Interviewer: The starting design is a 79-residue minibinder against a six-bladed beta-propeller from candidate phyla bacteria.

Target: MTAKHFFLAALLALAAGGTAWADFGDGPGEFIFPSGIALDREGNIYVSEIGNDRIQKLDADQQGLNSWGRFGRDSADFDDPTALAFGPDGNLYIVDSGNRRVVVCDTAGNTLWHIPLPDSSKPWGIAFAAEYFYVSDRQNNQIYLFNQNRNLISALGQSGSLNGQFLQPKGLAADGNKRLYVVDAGNNRIQVFSPEGIFIRSWGGYGEGEGEFDNPGCIFSGPSGQLMITDSGNDRFQEFTAEGLFSSYGGGPGTEPGQFLNPNGIAIDSRGTLYIVDTDNHRIQVFSSQ

Starting binder: MKLTIDTLTPEEAQVFAEKHAKKLEKNGLAAEVVFVEPAESKDRRFKVKLKNGEPKLELTVPKNPNPLAKRKGDIWDEL

Modelled complex:
Amino acid sequence: MTAKHFFLAALLALAAGGTAWADFGDGPGEFIFPSGIALDREGNIYVSEIGNDRIQKLDADQQGLNSWGRFGRDSADFDDPTALAFGPDGNLYIVDSGNRRVVVCDTAGNTLWHIPLPDSSKPWGIAFAAEYFYVSDRQNNQIYLFNQNRNLISALGQSGSLNGQFLQPKGLAADGNKRLYVVDAGNNRIQVFSPEGIFIRSWGGYGEGEGEFDNPGCIFSGPSGQLMITDSGNDRFQEFTAEGLFSSYGGGPGTEPGQFLNPNGIAIDSRGTLYIVDTDNHRIQVFSSQ
Amino acid sequence: MKLTIDTLTPEEAQVFAEKHAKKLEKNGLAAEVVFVEPAESKDRRFKVKLKNGEPKLELTVPKNPNPLAKRKGDIWDEL
């Protein structure tokens, strides 16, 4: 054993950012085009992967604990799994986009239910608020409203750029004040609604400036009421107040730590730790609060 | 459909092409991925085609991909 071999391996890990090269794959702790993210109360991480058509459960150190799913349309299969979230029942709700359904699993990966979505839909986002949950449809430009018995009770919106209209809506979030936040990705804006779908406000516009977006993906409502949005086309994330006032941003295009390529999933745990799914770098980046 | 994607590695492009073939097969269309070697440009090409028909996707990936090139949306939105 020579110090030369040991030195070279350590140097390559540092130079490459260590994570991007080691993280591409279908093994435990590896990813191929990871998309959505959810956290349980124990700090476990659940990631959907469009490239692997699976859900992977990892511990807080990103060690792969379990994974389930494969490409297909059968009960435990996925086709382009996107957003996922825990419902009030403690189960994981997964948007199985290519199969036009929501798949409900326990935390061990056992399939419990399927919730069918309209045949023409391209669902993407999911969020829970009190008595309802919502699924975005970027094909029909609507937000589906479900009651807690998992029945579809209405659809919000239509194609367009007016208030309450959408173009390819993606990420959804709800906050403790029962506001629904919609990433109206094709309009490069965020729209805010009451739980029943009454328009409240919007902000954004196309661009690279503060409060501007390029094909934004996911949104998360943090424990302090902050909104965190992946500005996917600008390879960054942005933070806003619940009222839509710009606070800060982080990132920029690249493969180094703190840089992103097409980031999507975003979440904050109870300690304020920020998790970002760095989709096109095939990794999860973790940022501790100061 | 013909795509030129400056930002994908060959491994990423293969995953994308194979997924497109799987989606065709899920819909009852027998499909395959064909790697086409260009004679001069050295750009890599992947074709997803029906086994007895014309190509459904032609994907061109530059010899030297640039992951920092400005993307025109998410490639997965195309499917």

How does it sit?

Designer: Its first helix runs from the target's Phe24, Ile32 and Phe33 to Phe71, where binder lysines meet several target aspartates. A loop near the binder's C-terminus adds hydrophobic contacts and salt bridges. All structures and binding changes here are computed predictions, with nothing measured experimentally. Each mutant is compared with the incumbent, the best design so far.

Interviewer: What does K19N do in the first helix?

Designer: K19N is predicted to weaken binding greatly. The binder's Lys19 forms salt bridges with the target's Asp53 and Asp80, hydrogen-bonds to the Ile50 backbone and lies against Phe71. Asparagine is neutral and probably too short to replace it, and the mutant cannot be placed reliably.

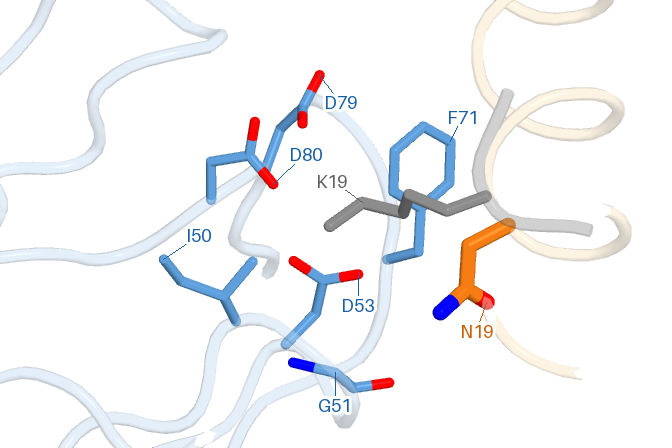
K19N overlaid on the incumbent's pose, with the old side chain gray, the new one orange, and target residues including Asp53, Phe71 and Asp80 blue. Only one of the repeated predictions is pictured each time, with dashes for its possible hydrogen bonds; only those that persist from model to model count as bonds in the text.

Interviewer: And K23R, a turn further along?

Designer: K23R is less likely to bind, by the model. Arginine keeps the salt bridges to the target's Asp79 and Asp80 but loses lysine's contact with Phe71, suggesting that packing matters here alongside charge.

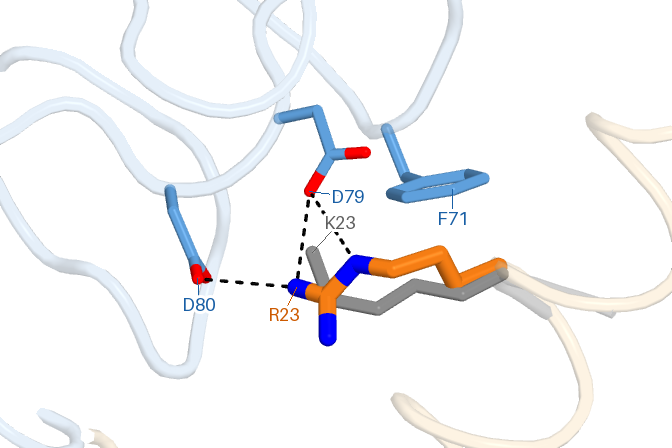
K23R beside target residues Phe71, Asp79 and Asp80.

Interviewer: What about K19M?

Designer: Predicted binding is far weaker, with no dependable pose. Methionine resembles lysine's long, flexible stem but lacks its charged tip, so the loss probably reflects the missing bonds to the target's aspartates and Ile50 backbone.

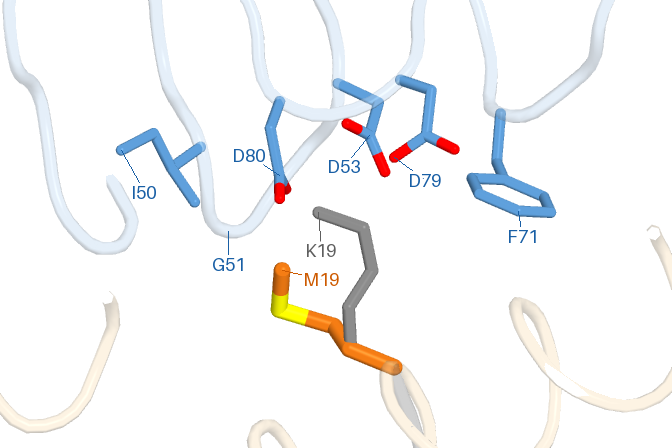
K19M with target residues Ile50, Asp53, Phe71 and Asp80.

Interviewer: How does K19A fare?

Designer: The model makes it much less likely to bind and leaves its placement uncertain. A lone methyl group cannot form salt bridges and presumably falls short of the target's Phe71 too.

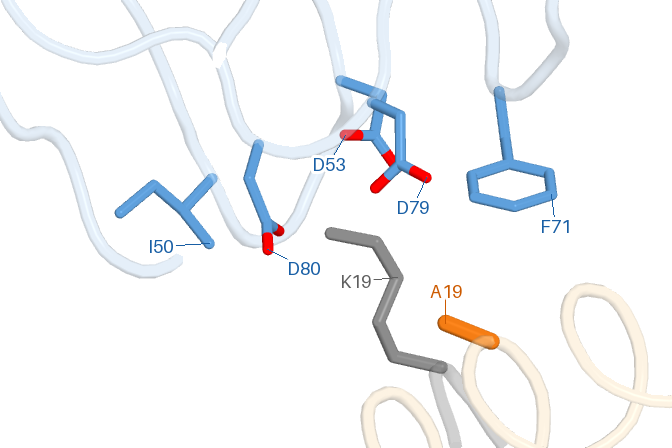
K19A overlaid on the incumbent's pose, near target residues Asp53, Phe71 and Asp80.

Interviewer: What happens with V15T, in the same helix?

Designer: V15T is predicted to weaken binding. Threonine still touches the target's Ile32, but trading a methyl for a hydroxyl may suit that hydrophobic neighbour less well. Elsewhere, the binder's Arg71 loses its salt bridge to the target's Asp235 and its contact with Leu261.

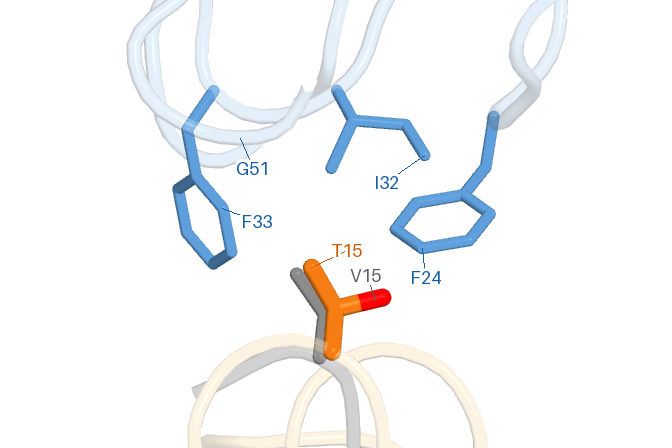
V15T among target residues Phe24, Ile32, Phe33 and Gly51.

Interviewer: And K26G?

Designer: That mutant is less likely to bind, by the model. The binder's Lys26 rests against the target's Phe71 and Arg73, pairs with Asp79, and hydrogen-bonds to Arg73, Gly98 and Asn99. Glycine holds no lasting contact. Those losses apparently outweigh any relief from removing a positive charge near Arg73, and glycine may also loosen the helix.

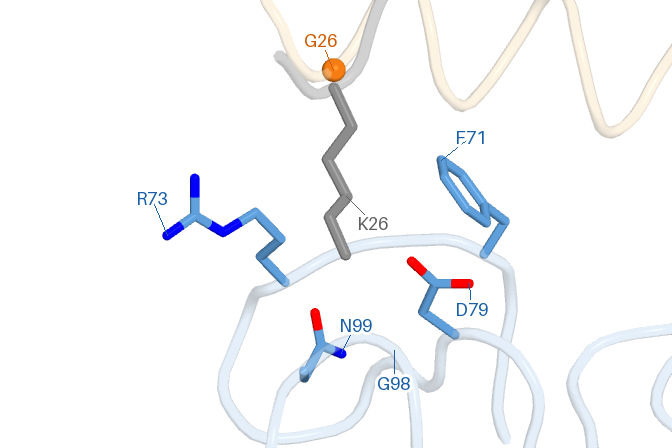
K26G with target residues Phe71, Arg73, Asp79, Gly98 and Asn99.

Interviewer: What does W76N do in the C-terminal loop?

Designer: It is predicted to weaken binding sharply. The binder's Trp76 lies against the target's Phe33 and Ile50, a hydrophobic surface that small, polar asparagine probably cannot cover. No trustworthy pose emerges for the mutant.

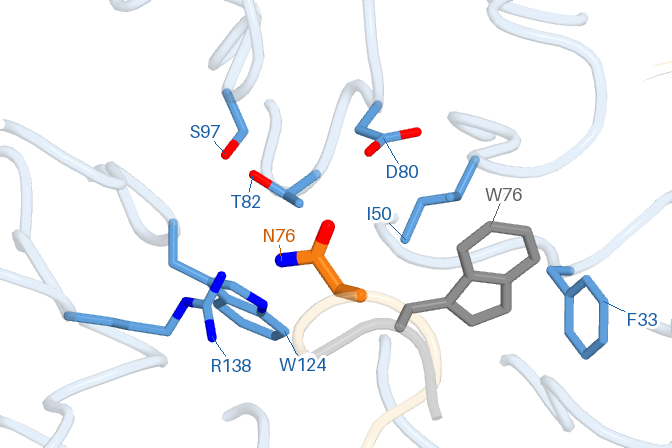
W76N with target residues including Phe33, Ile50 and Trp124.

Interviewer: And next door, D77E?

Designer: D77E is far less likely to bind, by the model. The binder's Asp77 forms salt bridges with the target's Arg138 and Lys170. Glutamate keeps the charge, so its extra methylene may spoil the geometry, though without a reliable pose that remains an inference.

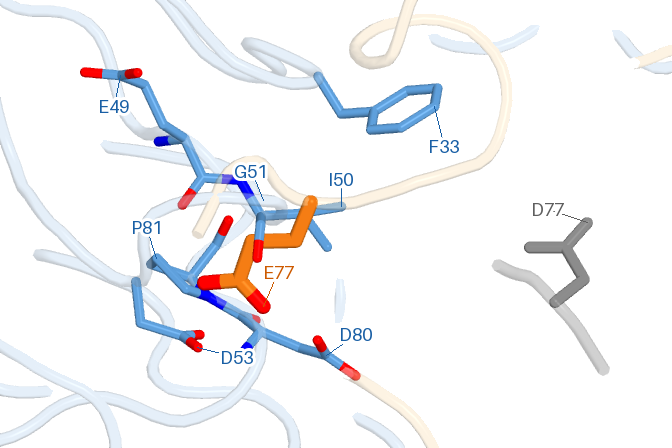
D77E overlaid on the incumbent's pose, with target residues including Phe33, Glu49 and Ile50.

Interviewer: What does K19R give?

Designer: Weaker predicted binding, though the drop is smaller than with the neutral replacements. Arginine keeps the bonds to the target's Asp80 and Ile50 backbone and leans on Ile50, but loses Asp53 and Phe71. The binder's Arg71 also lets go of the target's Asp235 and Leu261. Positive charge seems to preserve part of the interaction, while lysine fits better.

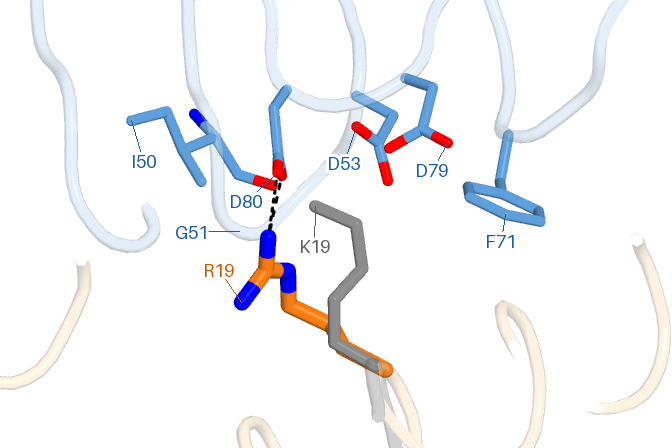
K19R beside target residues Ile50, Asp53, Phe71 and Asp80.

Interviewer: How about G73E, in the loop?

Designer: The model predicts much weaker binding and cannot settle on a pose. The binder's Gly73 only grazes the target's Asn215, so lost contacts explain little. The loop may need glycine's backbone freedom, or glutamate may be unwelcome near the target's acidic residues.

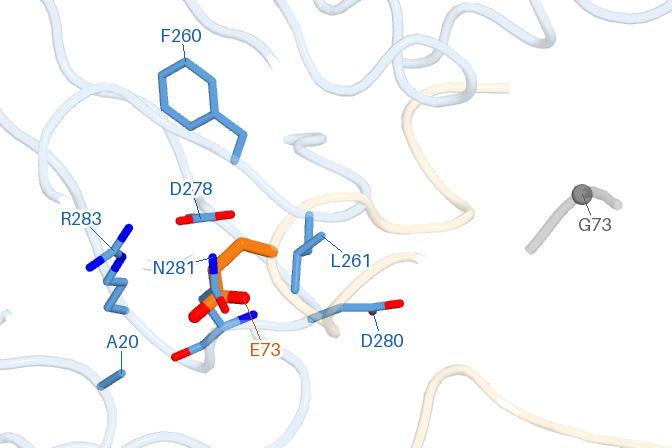
G73E overlaid on the incumbent's pose, with target residues including Leu261, Asp278 and Asp280.

Interviewer: And K19I?

Designer: By the model, K19I is much less likely to bind, and its position on the target is unresolved. Isoleucine offers hydrophobic bulk but nothing to pair with the target's Asp53 and Asp80, consistent with the other neutral substitutions here.

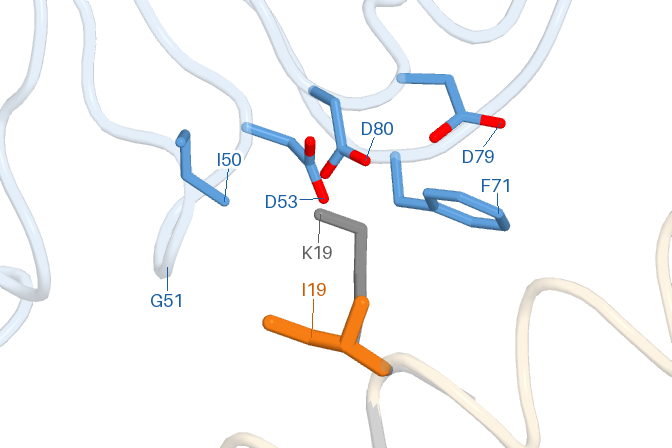
K19I near target residues Ile50, Asp53, Phe71 and Asp80.

Interviewer: What does D43T do in the third strand?

Designer: D43T is predicted to strengthen binding, and this mutant replaces the starting design as the incumbent. Neither side chain makes steady contact with the target. Elsewhere, the binder's Arg71 gains packing against the target's Asn262 and loses its salt bridge to Asp280, while the backbone of binder Leu79 gains a hydrogen bond to target Lys122. The effect looks indirect, and its cause is unclear.

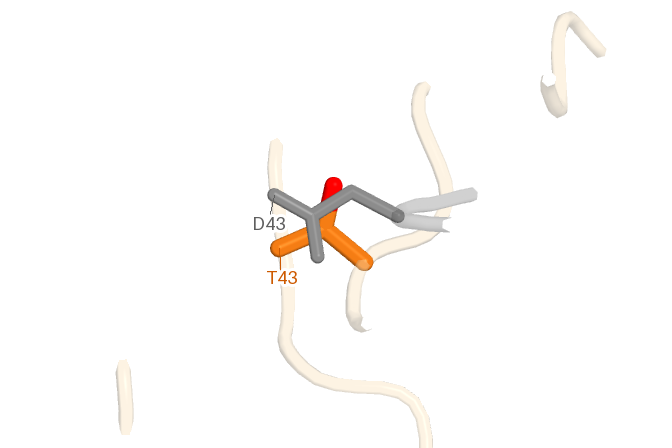
D43T, with no target residue close enough to be drawn.

Interviewer: On that background, what about E12S in the first helix?

Designer: E12S is more likely to bind, by the model, and is carried forward. In the D43T design, Glu12 touches the target's Phe33 and His282 and hydrogen-bonds to the histidine. Serine gives up His282 and sits against Phe24 and Phe33. The binder's Leu8, Val15 and Pro67 also gain contacts with the target's Phe33, Gly51 and Gly254, respectively. A smaller, neutral side chain may let the binder settle closer.

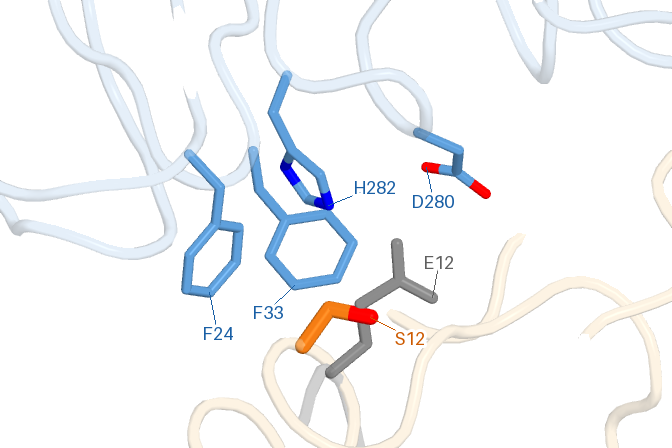
E12S with target residues Phe24, Phe33, Asp280 and His282.

Interviewer: And its neighbour, E11K?

Designer: Predicted binding is essentially unchanged, so the incumbent stays E12S/D43T. Glutamate and lysine both rest against the target's Phe24, which suggests that the contact depends on their hydrocarbon stems more than their charge.

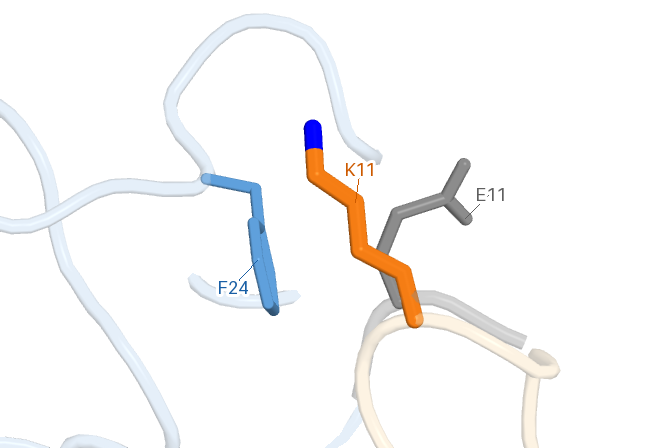
E11K beside target residue Phe24.

Interviewer: What comes of D6E, in a loop near the N-terminus?

Designer: The mutation is predicted to strengthen binding and joins the incumbent. Neither aspartate nor glutamate consistently touches the target, so the contacts do not explain the gain.

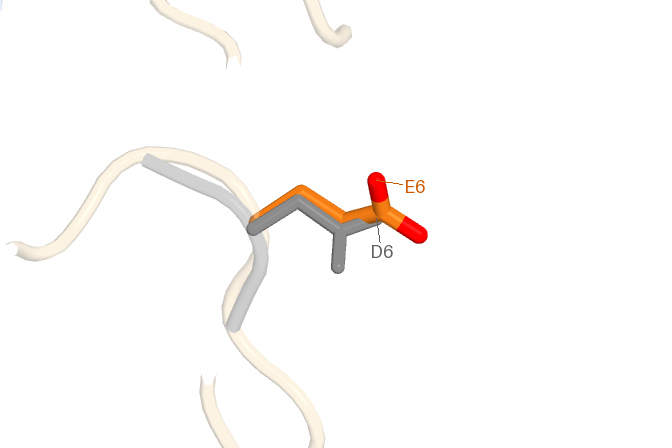
D6E, with no target residue near enough to show.

Interviewer: What happens with S12E now?

Designer: Restoring glutamate makes the design less likely to bind, by the model, so serine stays. The hydrogen bond to the target's His282 returns, but position 12 leaves Phe24, and the contacts gained by the binder's Leu8, Val15 and Pro67 disappear. This supports the idea that the broader packing is worth more than that hydrogen bond.

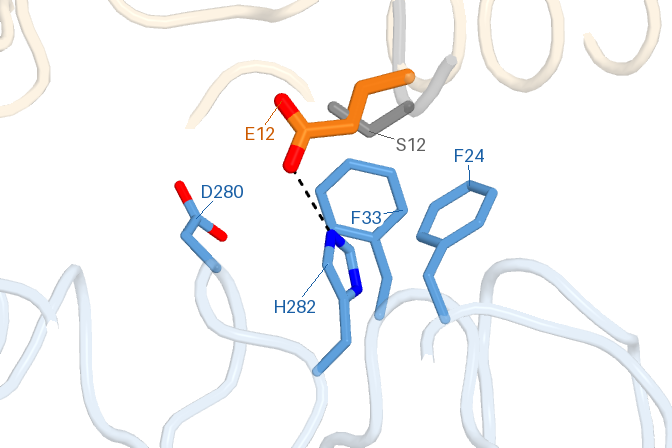
S12E with target residues Phe24, Phe33, Asp280 and His282.

Interviewer: Which design comes out best overall?

Designer: D6E/E12S/D43T, which has a confidently modelled interface and is predicted to bind far more strongly than the start.

Its sequence is: MKLTIETLTPESAQVFAEKHAKKLEKNGLAAEVVFVEPAESKTRRFKVKLKNGEPKLELTVPKNPNPLAKRKGDIWDEL

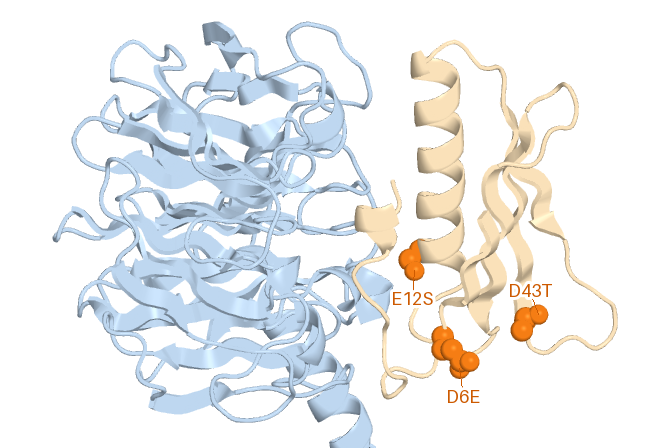
The whole final complex, with the target pale blue, the binder pale orange and the D6E/E12S/D43T side chains as orange spheres.

Interviewer: What does this target want from a binder?

Designer: The predictions favor a helix presenting lysines at 19, 23 and 26, with their stems against the target's Phe71 and their charges meeting Asp53, Asp79 and Asp80. Neutral replacements at 19 are especially costly, and even arginine falls short at 19 and 23. Toward the target's Phe24, Ile32 and Phe33, they favor a small serine at binder position 12 and hydrophobic valine at 15, while 11 accepts either glutamate or lysine.

In the binder's loop, they favor the large aromatic Trp76 against the target's Phe33 and Ile50, and the short, acidic Asp77 against the target's Arg138 and Lys170. Away from the interface, binder Glu6 and Thr43 are preferred for unclear reasons. By the model, the things to avoid also include glutamate at 12, 73 or 77, threonine at 15, glycine at 26 and asparagine at 76.